Engineer: The target is a bacterial cytoplasmic protein, or possibly one domain of it: MIESKEVATKISELMLNIGKELNESVFLVQEQCSESEFFIYRRQVGIIMGNILLDVLNPLYEKHADLKPRELK

The starting design is an antibody Fv: VH: QVQLQQPGAELVKPGTSMKLSCKASGYKFDYTVSHWVKQRPGQGLEWIGMISYYNNLEKYNENFKSKATLTVDKSSSTAYMQFSSLTSEDSAVYYCVRRSTVKGAASHTLAYWGQGTTLTVSS VL: DIVLTQSPASLAVSLGQRATISCRASESLTLFLYGNLHWYQQKPGQPPKLLIFRADNLFSGIPVRFSGSGSRTDFTLTINPVEADDVATYYCHQRVGFPQTFGSGTKLEIK

Where does it sit?

Analyst: On a mostly helical surface. The heavy chain (HC) covers a polar stretch around Q30, E31 and Q32. The light chain (LC) lies across K20, N23 and F27 and reaches hydrophobic residues such as M49, L53 and L57. Numbering is sequential along each chain, and residues without an HC or LC prefix are the target's. Every structure and binding outcome here is computed rather than measured.

Engineer: What happens with HC K59→I + HC S107→R?

Analyst: That design ranks lower than the start. In CDR-H2, HC K59 hydrogen-bonds to the backbone of Q30 and C33, whereas isoleucine only grazes that stretch. HC R107 gains a salt bridge with E24, but LC G97 loses its backbone hydrogen bond to Q30. With both replacements made together, neither can be singled out.

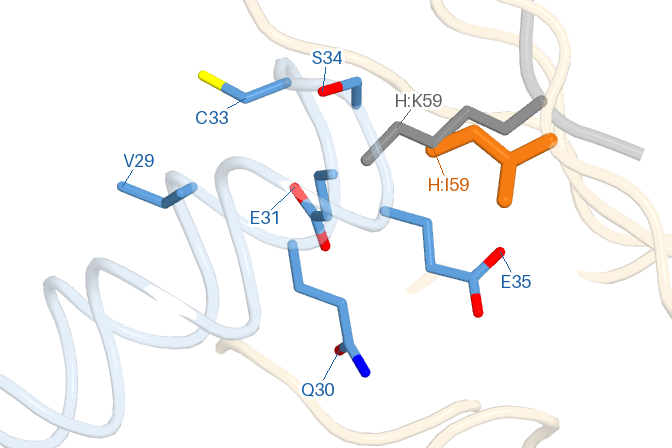
HC K59→I beside the target stretch from V29 to E35, with the old side chain gray, the new one orange and target residues blue. Dashes in these pictures mark polar contacts in a single prediction; the text counts only contacts that most of the models share.

Engineer: And LC L33→D + LC R54→T?

Analyst: The pair is predicted to be damaging. No reliable binding arrangement emerges, so the new contacts are unknown. Originally, LC L33 rests against E71 and L72, and LC R54 forms a salt bridge with E24. Putting an acid beside E71 or removing that bridge could each plausibly hurt. The start remains the working design.

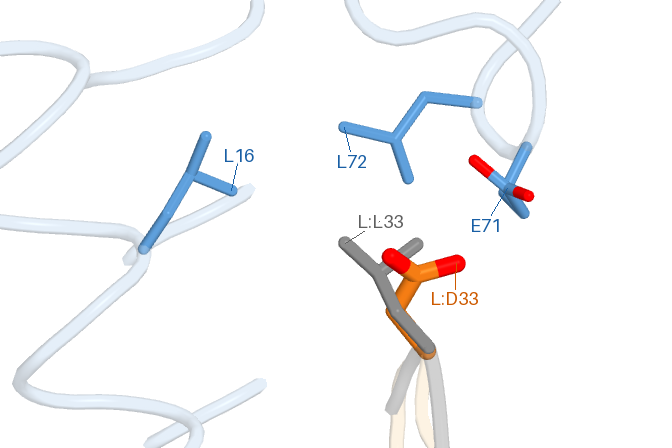
LC L33→D with target residues L16, E71 and L72.

Engineer: What about LC L33→W + LC G97→R?

Analyst: This combination is predicted to boost binding and becomes the working design. The tryptophan in CDR-L1 reaches well beyond the leucine, contacting L16, G19, M49, I52, L53, L57 and L72 and hydrogen-bonding to the M49 backbone. A broad indole ring suits such a hydrophobic patch. In CDR-L3, LC R97 lies against F39, where the glycine had a backbone bond to Q30. The gain belongs to the pair, however persuasive the tryptophan looks.

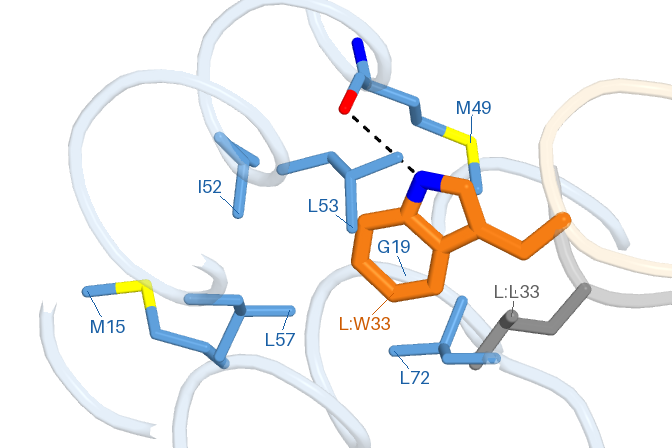
LC L33→W among target residues M15, G19, M49, I52, L53, L57 and L72.

Engineer: How does HC Y31→F fare?

Analyst: It outperforms the working design in silico and is carried forward. Both rings, in CDR-H1, sit against L28 and Q32, and the backbone hydrogen bond to Q32 persists. The hydroxyl seems dispensable beside a leucine. Backbone bonds also appear from HC H108 to E24 and from LC Y34 to L16, though the local contacts hardly explain the gain.

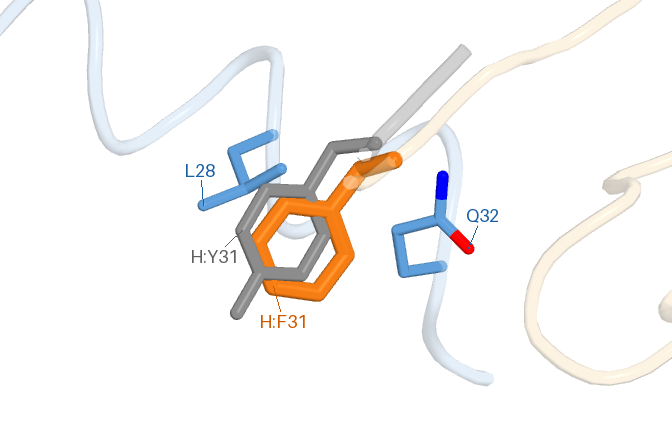
HC Y31→F against target residues L28 and Q32.

Engineer: And HC V33→K, in the same loop?

Analyst: It is expected to reduce affinity sharply, so the valine stays. HC V33 rests on E31, and a lysine might seem a natural partner for that acid. Instead it lies against Q32 without forming a salt bridge, and HC F31 loses its hold on L28 and Q32. The longer side chain probably disturbs how the loop sits.

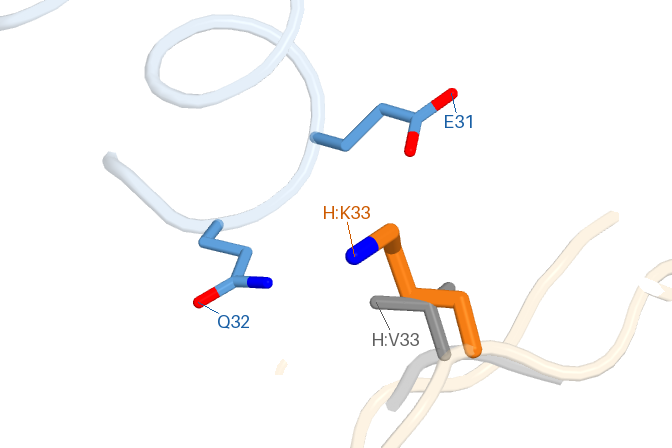
HC V33→K near target residues E31 and Q32.

Engineer: What does LC N36→E do?

Analyst: It is predicted to be advantageous and joins the working design. By this stage LC N36 makes only glancing contact with N23 and F27. Glutamate hydrogen-bonds to N23 and packs against F27, suggesting that this CDR-L1 position benefits from engaging both.

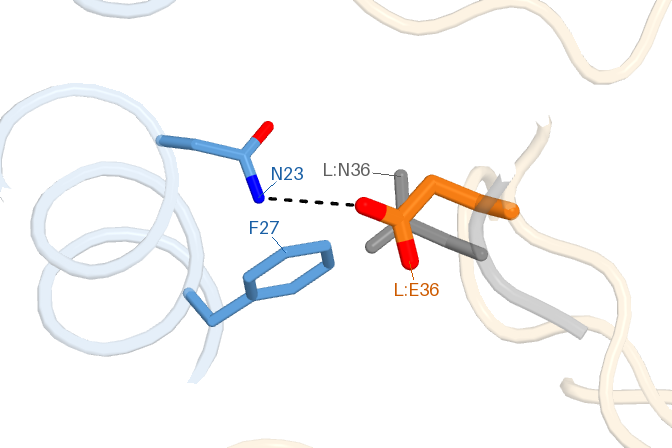
LC N36→E beside target residues N23 and F27.

Engineer: And reversing that charge, with LC E36→K?

Analyst: The lysine underperforms in silico, and glutamate is retained. The hydrogen bond to N23 survives, but the packing on F27 disappears. That lost contact may be the cost, although an effect of charge cannot be separated from it.

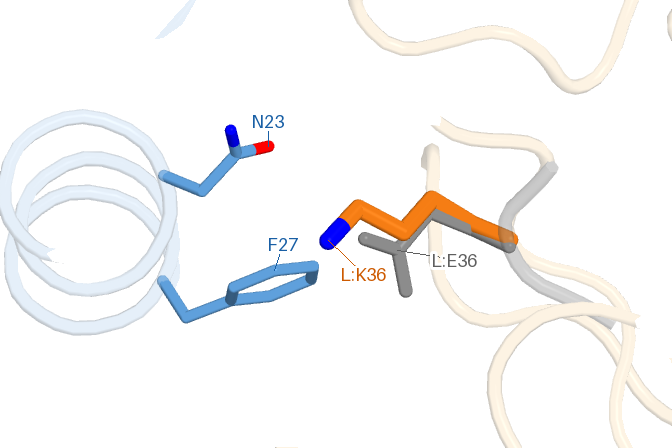
LC E36→K with target residues N23 and F27.

Engineer: What about HC Y54→T?

Analyst: It is predicted to be tolerated, ranking about level with the working design, which stays unchanged. Tyrosine and threonine both merely brush Q32, so this CDR-H2 side chain appears to contribute little.

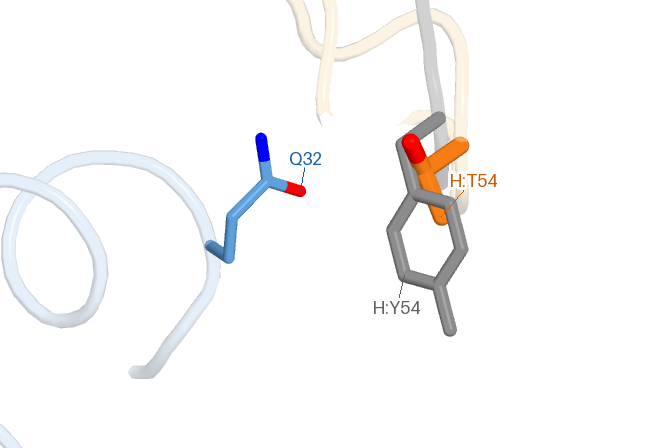
HC Y54→T near target residue Q32.

Engineer: How about HC L57→F?

Analyst: That is predicted to diminish binding and is not kept. Phenylalanine contacts Q32 and C33 just as leucine does. Elsewhere, however, HC H35 loses a hydrogen bond to E31 and HC K59 loses a salt bridge with E35. The larger ring may shift its neighbors without adding a useful contact.

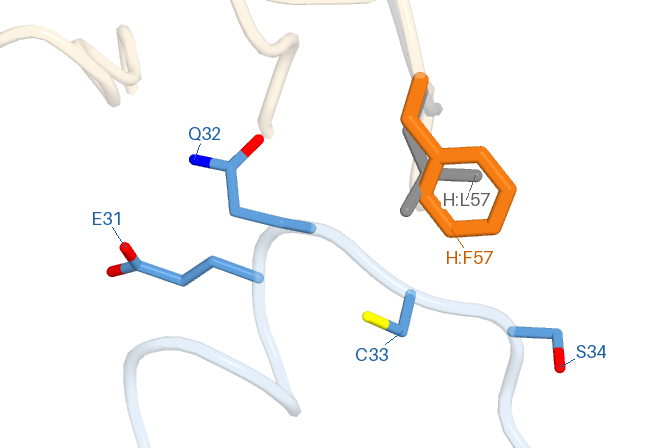
HC L57→F beside target residues E31, Q32, C33 and S34.

Engineer: And HC K59→L?

Analyst: It ranks about the same, so the working design keeps its lysine. Leucine gives up the bonds to the Q30 and C33 backbone and the salt bridge with E35, scarcely reaching Q30. Those interactions may be worth little on balance, since polar groups must shed water to form them. This also cautions against blaming the earlier isoleucine design on the missing lysine alone.

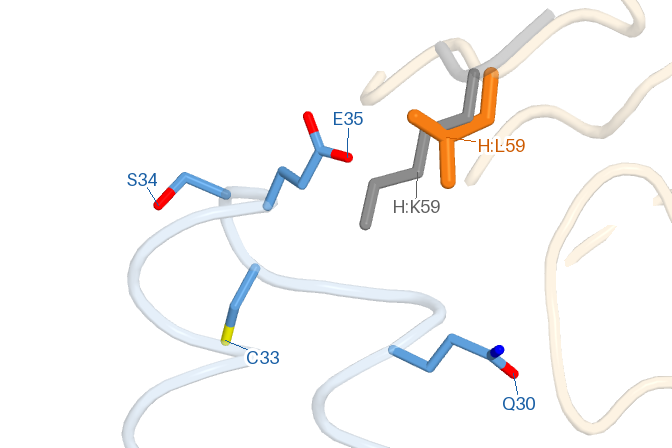
HC K59→L with target residues Q30, C33, S34 and E35.

Engineer: What comes of HC S107→G?

Analyst: Predicted binding is essentially unchanged, and the serine stays. HC S107, in CDR-H3, now hydrogen-bonds to E24, and glycine does so through its backbone. LC R95 trades its bonds with Q30 and E31 for a salt bridge with E24, while HC H108 loses a bond to E24. The rearrangements appear to balance out.

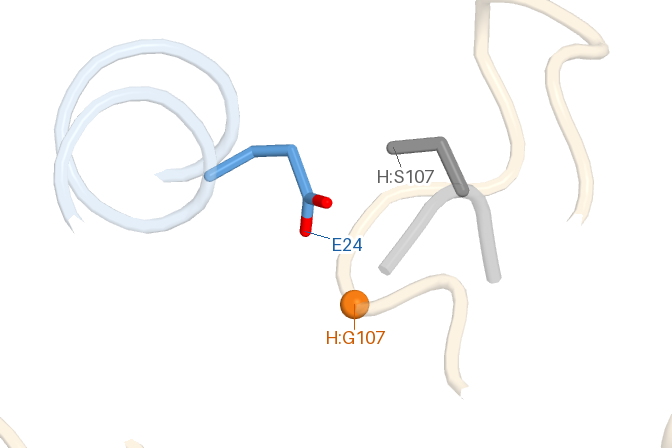
HC S107→G near target residue E24, with the old binder laid onto the new pose.

Engineer: And HC V33→I?

Analyst: It ranks far lower and is dropped. Isoleucine still rests on E31, yet HC F31 again loses its contacts with L28 and Q32. Since a single extra carbon has the same effect as lysine, limited room is a likelier explanation than charge.

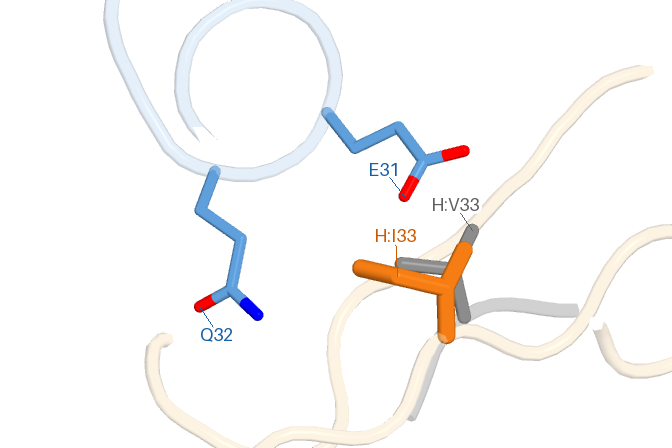
HC V33→I beside target residues E31 and Q32.

Engineer: What about HC S52→Y + HC L57→S?

Analyst: Together they are predicted to be severely damaging, leaving the working design as it is. HC Y52 keeps the serine's hydrogen bond to Q32 and adds packing, but HC S57 has no stable contact where leucine covered Q32 and C33. HC F31 stops packing on L28 and Q32, and HC N55 loses its bond to the Q32 backbone. Crowding, lost leucine packing or both could be responsible.

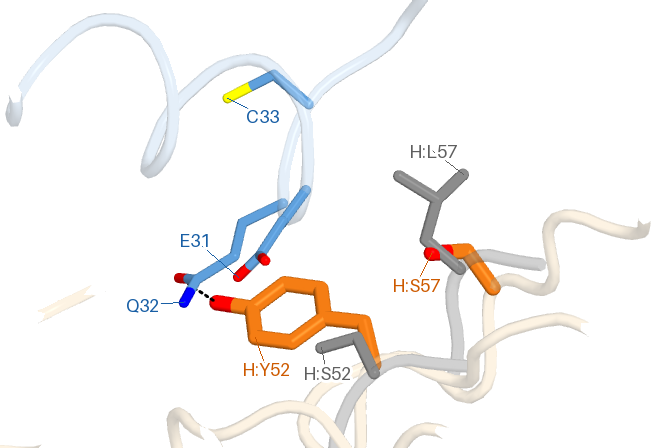
HC S52→Y + HC L57→S around target residues E31, Q32 and C33.

Engineer: How does LC Y34→P + LC E36→D do?

Analyst: It underperforms by a wide margin in silico and is not adopted. LC Y34 lies against K20, N23 and E71, whereas proline makes no lasting contact and restricts the backbone of CDR-L1. LC D36 preserves the glutamate's contacts with N23 and F27. That makes proline the likelier cause, though it is not tested alone.

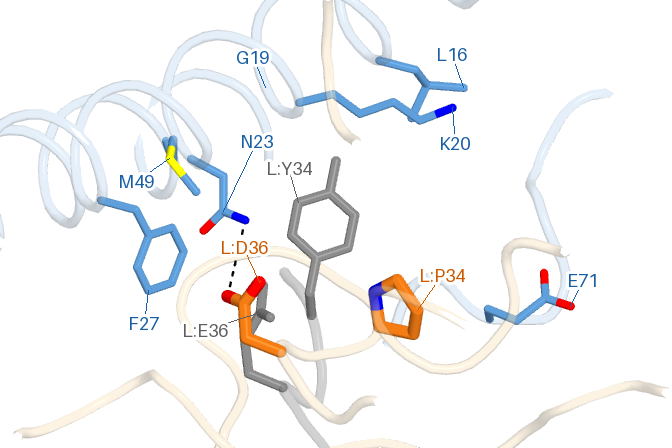
LC Y34→P + LC E36→D with target residues L16, G19, K20, N23, F27, M49 and E71.

Engineer: And HC A106→G + LC N57→D?

Analyst: This pair is expected to enhance affinity and becomes the working design. Neither original residue has a steady contact with the target. LC D57, in CDR-L2, forms a salt bridge with K20, which may offset the like charge of LC R54 near that lysine. HC G106 only skims E24, though glycine may let CDR-H3 settle differently. LC L31 also gains contacts with N23 and V26. The two replacements share the credit.

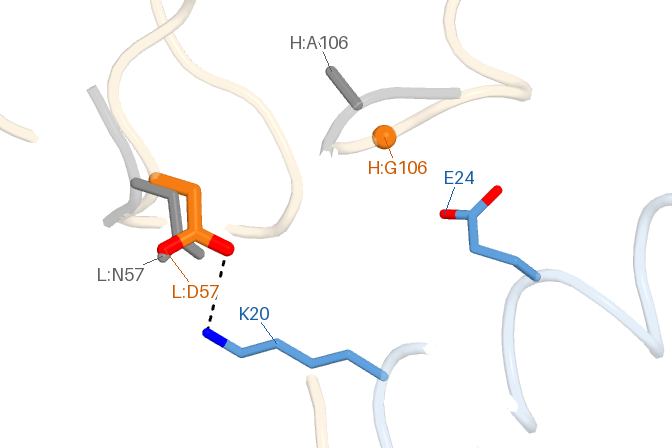
LC N57→D + HC A106→G near target residues K20 and E24, with the old binder laid onto the new pose.

Engineer: Which design is best overall?

Analyst: That one, carrying HC Y31→F + HC A106→G + LC L33→W + LC N36→E + LC N57→D + LC G97→R. It ranks far higher than the start, and its interface is predicted with confidence.

Its sequence is: VH: QVQLQQPGAELVKPGTSMKLSCKASGYKFDFTVSHWVKQRPGQGLEWIGMISYYNNLEKYNENFKSKATLTVDKSSSTAYMQFSSLTSEDSAVYYCVRRSTVKGAGSHTLAYWGQGTTLTVSS VL: DIVLTQSPASLAVSLGQRATISCRASESLTLFWYGELHWYQQKPGQPPKLLIFRADDLFSGIPVRFSGSGSRTDFTLTINPVEADDVATYYCHQRVRFPQTFGSGTKLEIK

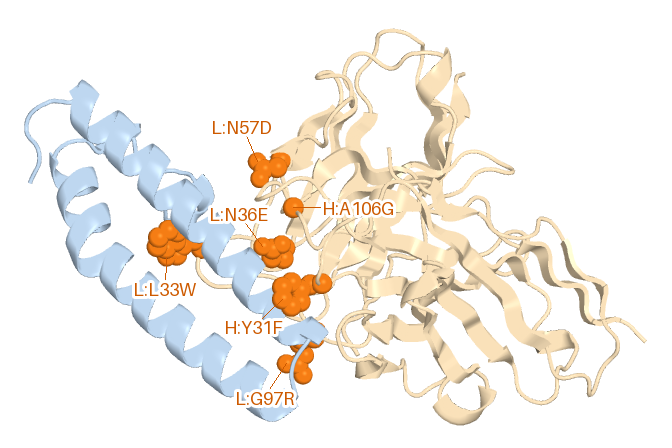
The whole final complex, with the target pale blue, the binder pale orange and side chains that differ from the start as orange spheres.

Engineer: So what does this target want from a binder?

Analyst: The predictions favor a large aromatic at LC 33 for the patch around M49, I52, L53 and L57, and an acid at LC 57 facing K20, although each arrives with a partner replacement. Individually, they favor glutamate at LC 36 against N23 and F27, and phenylalanine at HC 31 against L28 and Q32.

Around E31 and Q32, they favor preserving the close fit of HC V33, HC S52 and HC L57, with HC R99 and LC R95 supplying positive charge to E31. LC Y34 is also worth retaining beside K20. HC 54, HC 59 and HC 107 each accept a substitution with little predicted effect.

They argue against enlarging HC 33, placing phenylalanine at HC 57 or lysine at LC 36, and the pairs that bring aspartate to LC 33, proline to LC 34 or tyrosine to HC 52. Above all, they disfavor replacements that pull HC F31 away from L28 and Q32.